# Antibody Fv variants against the EIIB domain of a maltose transporter

The binder covered a largely helical surface on the type-1 EIIB domain of the Bacillus subtilis PTS system maltose-specific EIICB component. This surface combined leucine, valine and alanine side chains with polar and charged groups, including an acidic N-terminal segment.

Target sequence: DDTAFLYIEALGGKDNITEVTNCATRLRVSVKDETKVEPDSVFRALGAHGVVRNGKAFQVIIGLSVPQMRERVEKILNQ

Starting antibody Fv: VH: EVTLKESGPALVKPTQTLTLTCTFSGFSLDFSLVSYGWIRQPPGKALEWLANIESNDEKSYNPSLKNRLTISKDTSKNQVVLTMTNMDPVDTATYYCARGPPYLFHVWGQGTMVTVSS VL: DIQMTQSPSSLSASVGDRVTITCLASEDIDGVLAWYQQKPGKAPKLLIYAARRLRSGVPSRFSGSGSGTDYTLTISSLQPEDFATYYCQQILNSPTTFGGGTKVEIK

Predicted structure:
Amino acid sequence: DDTAFLYIEALGGKDNITEVTNCATRLRVSVKDETKVEPDSVFRALGAHGVVRNGKAFQVIIGLSVPQMRERVEKILNQ
Amino acid sequence: EVTLKESGPALVKPTQTLTLTCTFSGFSLDFSLVSYGWIRQPPGKALEWLANIESNDEKSYNPSLKNRLTISKDTSKNQVVLTMTNMDPVDTATYYCARGPPYLFHVWGQGTMVTVSS
Amino acid sequence: DIQMTQSPSSLSASVGDRVTITCLASEDIDGVLAWYQQKPGKAPKLLIYAARRLRSGVPSRFSGSGSGTDYTLTISSLQPEDFATYYCQQILNSPTTFGGGTKVEIK
Repeated sequence: DDTAFLYIEALGGKDNITEVTNCATRLRVSVKDETKVEPDSVFRALGAHGVVRNGKAFQVIIGLSVPQMRERVEKILNQ
Repeated sequence: EVTLKESGPALVKPTQTLTLTCTFSGFSLDFSLVSYGWIRQPPGKALEWLANIESNDEKSYNPSLKNRLTISKDTSKNQVVLTMTNMDPVDTATYYCARGPPYLFHVWGQGTMVTVSS
Repeated sequence: DIQMTQSPSSLSASVGDRVTITCLASEDIDGVLAWYQQKPGKAPKLLIYAARRLRSGVPSRFSGSGSGTDYTLTISSLQPEDFATYYCQQILNSPTTFGGGTKVEIK
């Protein structure tokens, strides 16, 4: 849960995130303001293998633990 | 809600091996998603990173101390263990365990003072 | 190894002062930097990660800034509970390294 909070902050904070889902190894996130999203090296320091960026859409490459990460992220966002 | 507590001897003689255990408690079952590290601080001096163990059991060590350090974890006991060989008076310090994303120490134990002297 | 040089090593300030602490990395760390606060006899507490992101619960008088090799922690209006030692830490490369600390003392 604390790691999920830090991913949310690196994505520009709770209010910057509009949508969260995942695929097999990637957390898929849409944001309001892409300029608030931290550089790739910050995500790597949080445990990600990398980040794919396309406008307001971001894919954080986490690996096989991504479903657990998505659940934690969603819990925080709904609070 | 997750707390960490270091345990081990307060006094160690030179050349002996130090074994420290970090036990976490609380209702968080997020053990598999976080990494653990050990950091020490000699009295009045700066923090020094010792070792990390990751959720996938990958380990890393401060290269200045790598021949002396072993880190392991026991998920069934919610414990992380640090072993440091060939202790010397210069190793006198408070030893902390901490957890969070890799190398980002979000939650810290209270620390345990280890004195190395004859 | 990436060396982290903090300045000043100590400073004296009064309640209400603006305090600035500098951390210089020996090479570009791309904002992968944390700040910790440590009070005597206590474990460090994480204040800021990713150079400028406040940990939840950290007062807004704390802010972080910088890029490349140069980073700054600012306390906009120093409070009695802020008298402590502050450490920066780079997380980009192993071994992770800490600055030497900046002790903030009451004037």

All structures were computed, and each reported change in binding came from a model's assessment of the predicted interface, with nothing measured. Binder residues are marked VH or VL and numbered sequentially along each chain. Each variant was built on and compared with the incumbent, the best design up to that point.

## 1. VH P101T + VL V32E

Predicted binding was weaker with VH P101T + VL V32E. In the starting design, VH Pro101 in CDR-H3 rested against target Leu6 and Leu46, and VL Val32 in CDR-L1 against target Ser41 and Val42. The variant could not be placed reliably. Polar groups may have suited these mostly nonpolar sites poorly, but neither mutation was tested alone.

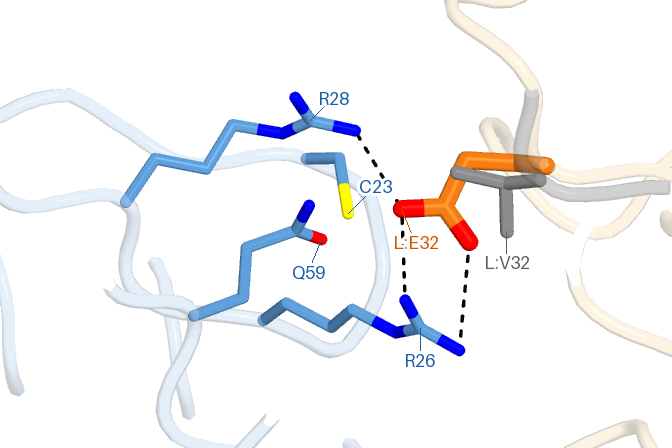
VL V32E near target Cys23, Arg26, Arg28 and Gln59, with the old binder overlaid on the new pose (old side chain gray, new orange, target residues blue). Each close-up shows one of several predicted models, with close polar atoms joined by dashes; the text goes by what most predictions agree on, which may be fewer bonds.

## 2. VL L92W

VL L92W also weakened predicted binding. VL Leu92 in CDR-L3 had only grazed target Ser41, and the variant had no dependable pose, so the contacts did not explain the loss.

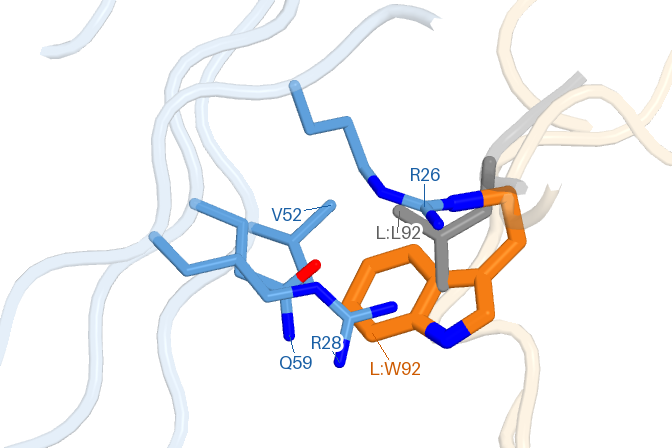
VL L92W near target Arg26, Arg28, Val52 and Gln59, with the old binder overlaid on the new pose.

## 3. VH V34K + VL Y49D

The VH V34K + VL Y49D variant was predicted to bind more weakly, and its placement was uncertain. Framework residue VL Tyr49 had lain against target Leu6 and Glu9 and hydrogen-bonded to the Leu6 backbone, while VH Val34 in CDR-H1 had skimmed target Asp2 and Thr3. Exchanging an aromatic ring for an acid beside Glu9 was plausibly costly, although the lysine could also have contributed.

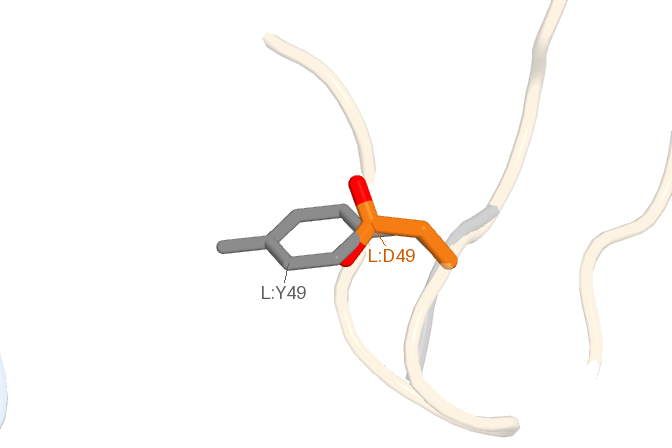
VL Y49D, with the old binder overlaid on the new pose and no target residue near enough to draw.

## 4. VH P101L

VH P101L gave weaker predicted binding, leaving the starting design as the incumbent. Without a reliable pose, it was unclear whether leucine could reproduce the proline's contacts with target Leu6 and Leu46.

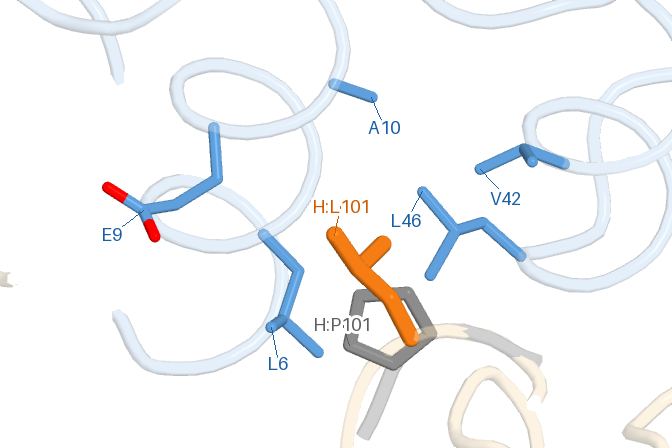
VH P101L near target Leu6, Glu9, Val42 and Leu46, with the old binder overlaid on the new pose.

## 5. VH Y103R + VH H106D + VL I91F

Predicted binding became much stronger with VH Y103R + VH H106D + VL I91F, and this variant became the incumbent. In CDR-H3, VH Arg103 brushed target Ala45, whereas the tyrosine had made no stable contact. VH His106 had rested on target Asp2 and Leu6, but the aspartate only grazed Asp1 and Leu6. VL Phe91 in CDR-L3 kept the isoleucine's contact with Ala45.

The clearer gains lay elsewhere: VH Leu29 met target Arg72, VH Ser32 hydrogen-bonded to target Ser65, and VL Arg55 formed a salt bridge with target Asp1. This suggested a broader adjustment of the interface, which could not be credited to any one mutation.

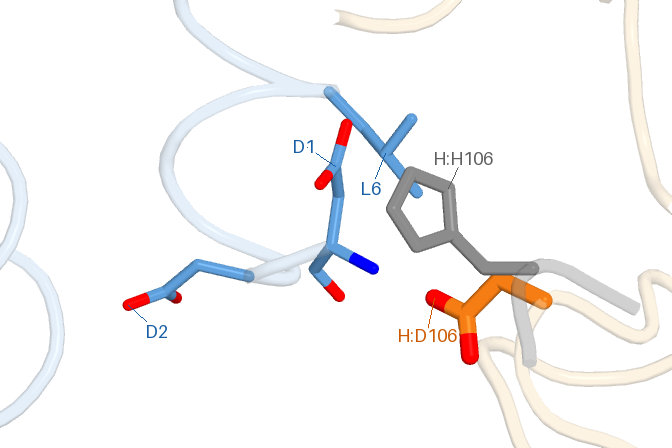
VH H106D with target Asp1, Asp2 and Leu6.

## 6. VH P101L

On the new incumbent, VH P101L weakened predicted binding and was dropped. Leucine retained target Leu6 and Leu46 and also reached Thr3. However, the contacts just gained by VH Leu29, VH Ser32 and VL Arg55 disappeared, and VH Asp106 approached the like-charged target Asp2. These costs apparently outweighed new hydrogen bonds involving target Arg72 and Ala10.

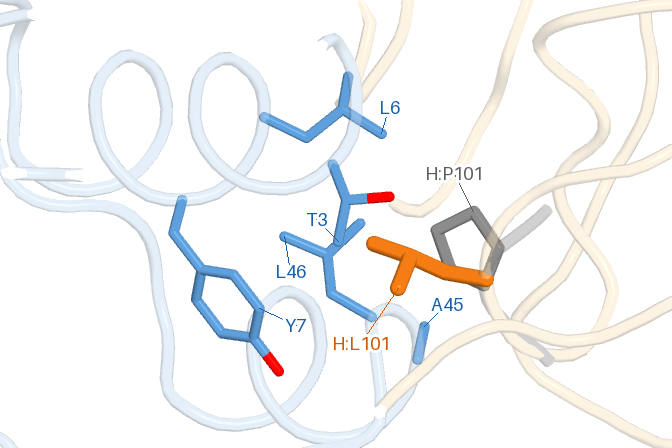
VH P101L with target Thr3, Leu6, Tyr7, Ala45 and Leu46.

## 7. VH P102G

VH P102G strengthened predicted binding and was carried forward. The proline had sat against target Gly47, while glycine made only light contact with Ala45, Leu46 and Gly47. Its neighbors engaged instead: VH Arg103 formed a backbone-to-backbone hydrogen bond with target Ala45, and VH Leu104 settled against target Leu46. Removing the rigid ring probably let CDR-H3 fit this helix end more closely. VH Phe31 also gained target Thr3, although VH Leu29 lost Arg72 and VL Arg55 lost Asp1.

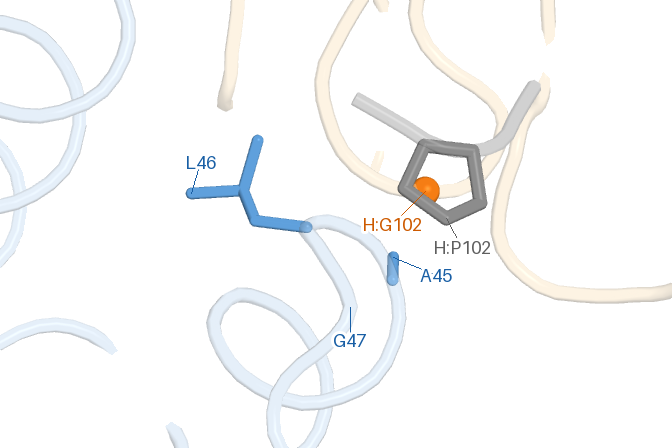
VH P102G with target Ala45, Leu46 and Gly47.

## 8. VH P101L + VL G31Y + VL F91A

Combining VH P101L + VL G31Y + VL F91A made predicted binding weaker, so the incumbent stood. VH Leu101 added target Thr3 and Tyr7 to the proline's contacts, and VL Tyr31 brushed target Pro39 and Val42, where glycine had no lasting contact. VL Ala91 largely gave up target Ala45, and VH Leu33 shifted from target Thr3 and Ile62 to Ser65 and Gln68. Losing bulk over Ala45 was a plausible cause, but was not isolated.

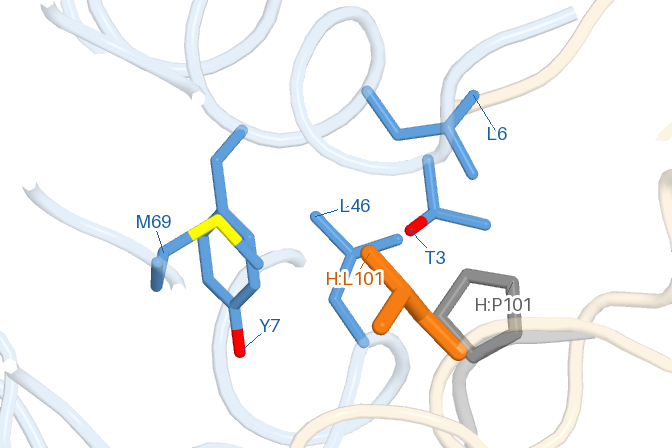
VH P101L with target Thr3, Leu6, Tyr7, Leu46 and Met69.

## 9. VL R55N

With VL R55N, predicted binding was slightly stronger, and the mutation was kept. This CDR-L2 arginine, by then paired with target Asp2, gave way to an asparagine that lightly touched target Phe5 and Leu6. The contacts did not explain the gain, but the salt bridge appeared dispensable.

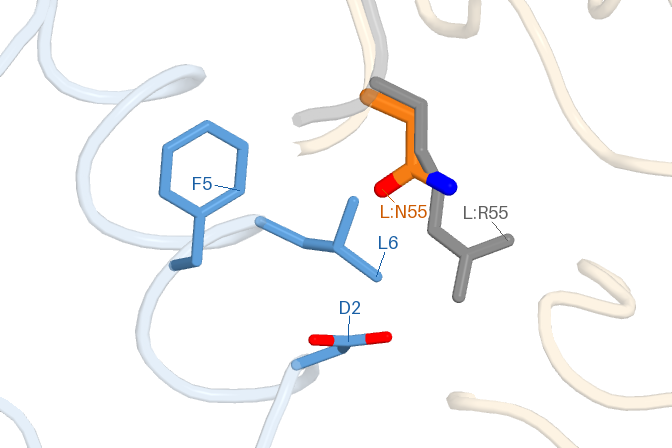
VL R55N with target Asp2, Phe5 and Leu6.

## 10. VH P101L + VL N55R

VH P101L + VL N55R left predicted binding essentially unchanged, and the incumbent remained. VH Leu101 added target Tyr7 to the proline's contacts with Thr3, Leu6 and Leu46. VL Arg55 exchanged the asparagine's light contacts for a salt bridge with target Asp1, while VH Gly102 lost a backbone hydrogen bond to target Leu46. Small opposing effects may have cancelled.

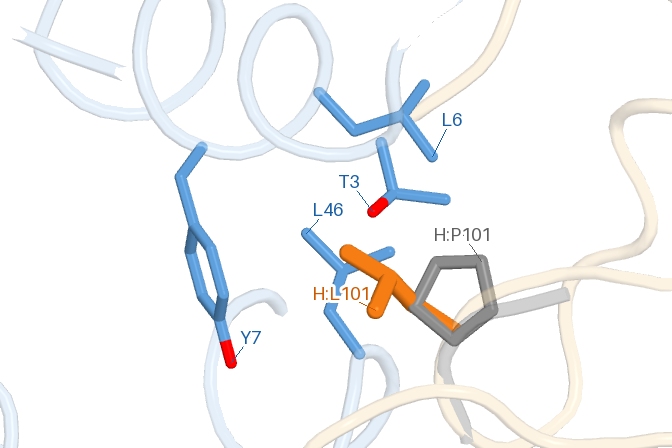
VH P101L with target Thr3, Leu6, Tyr7 and Leu46.

## 11. VH P101L

Alone, VH P101L now gave slightly stronger predicted binding and entered the incumbent. Leucine again extended the proline's footprint to target Tyr7. In CDR-H1, VH Leu33 and VH Val34 gained contacts as VH Phe31 and VH Ser32 lost them. The background differed from that of variant 6 only by VH Gly102 and VL Asn55, and the adjacent glycine may have helped the loop accommodate leucine.

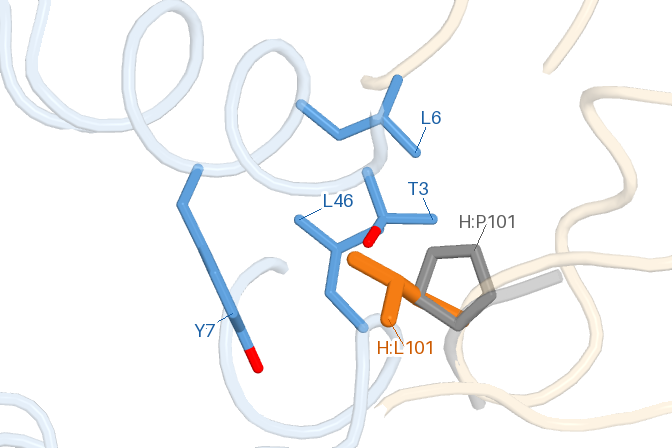
VH P101L with target Thr3, Leu6, Tyr7 and Leu46.

## 12. VL R52N

Predicted binding was much weaker after VL R52N, which was not retained. VL Arg52 in CDR-L2 had formed a salt bridge with target Glu38, which the shorter, neutral asparagine scarcely reached. Although VH contacts also shifted, the result suggested that this charge pair was an important anchor.

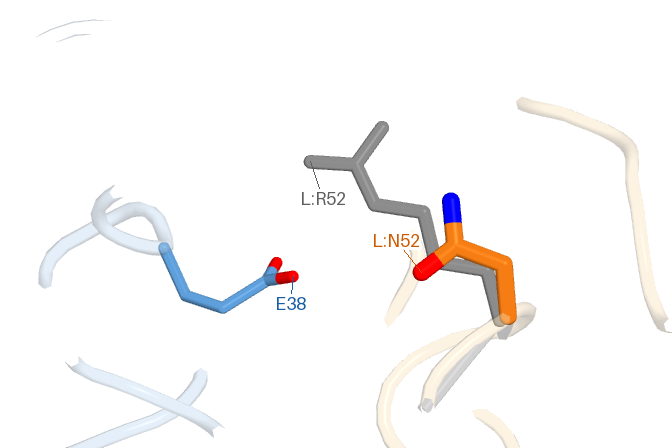
VL R52N with target Glu38.

## 13. VH L33M + VH L101I + VH R103Y

The VH L33M + VH L101I + VH R103Y variant was predicted to bind far more weakly and was discarded. VH Met33 kept target Ser65 but traded Gln68 and Arg72 for Tyr7, Ile62 and Met69. The beta-branched VH Ile101 lost target Leu6, VH Tyr103 lost the light contact with target Ala45, and VH Leu104 left target Leu46. A poorer CDR-H3 fit on the leucine patch was a possible explanation, though the mutations were not separated.

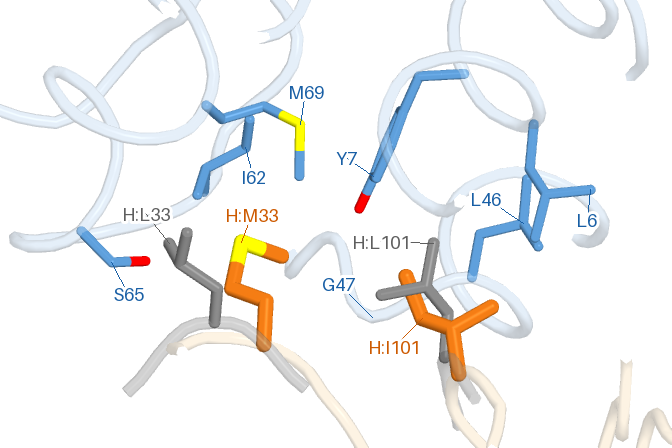
VH L33M + VH L101I with target Leu6, Tyr7, Leu46, Ile62, Ser65 and Met69.

## 14. VH S32D + VH V34E

VH S32D + VH V34E produced stronger predicted binding and a new incumbent. VH Glu34 preserved the valine's packing against target Thr3, added a hydrogen bond to it, and formed a salt bridge with target Arg72. VH Asp32, like the serine, only grazed target Ser65. The contacts pointed to the long, acidic glutamate as the likelier contributor, but it was never tested alone.

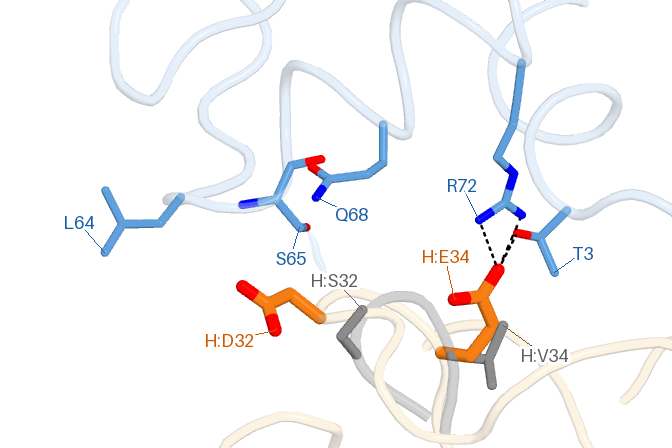
VH S32D + VH V34E with target Thr3, Leu64, Ser65, Gln68 and Arg72.

## The best design and what the predictions favored

Variant 14 was the best overall, with a confidently modelled interface and much stronger predicted binding than the start. It carried S32D + V34E + P101L + P102G + Y103R + H106D in VH and R55N + I91F in VL.

Final Fv: VH: EVTLKESGPALVKPTQTLTLTCTFSGFSLDFDLESYGWIRQPPGKALEWLANIESNDEKSYNPSLKNRLTISKDTSKNQVVLTMTNMDPVDTATYYCARGLGRLFDVWGQGTMVTVSS VL: DIQMTQSPSSLSASVGDRVTITCLASEDIDGVLAWYQQKPGKAPKLLIYAARRLNSGVPSRFSGSGSGTDYTLTISSLQPEDFATYYCQQFLNSPTTFGGGTKVEIK

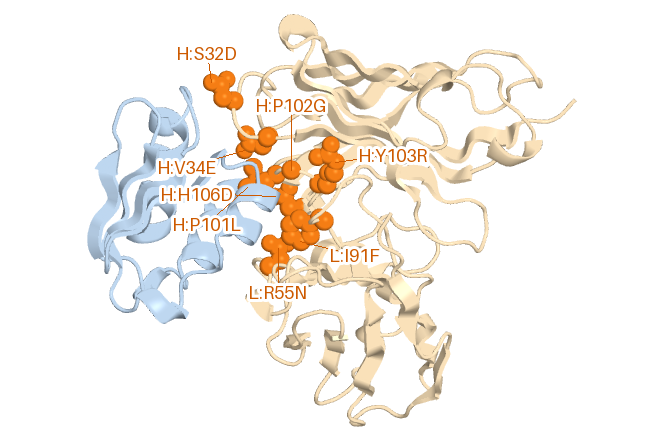
The final complex, with the target pale blue, the binder pale orange and side chains that differ from the start as orange spheres.

The predictions favored nonpolar cover over target Leu6, Val42, Ala45 and Leu46, supplied by VH Leu101, VH Leu104, VL Val32, VL Tyr49 and VL Phe91. Flexible glycine was preferred to proline at VH 102, and leucine at VH 101 helped only slightly, once VH Gly102 and VL Asn55 were present. VH Arg103, VH Asp106 and VL Phe91 were favored as a set.

Around this patch, the favored design matched charges, with VL Arg52 and VL Arg53 against target Glu38 and VH Glu34 against target Arg72. A salt bridge from VL 55 to the acidic N-terminus appeared unnecessary. The predictions argued most clearly against losing VL Arg52, and also against tryptophan at VL 92. Combined mutations gave more tentative warnings against acids at VL 32 and VL 49, alanine at VL 91, and threonine or isoleucine at VH 101.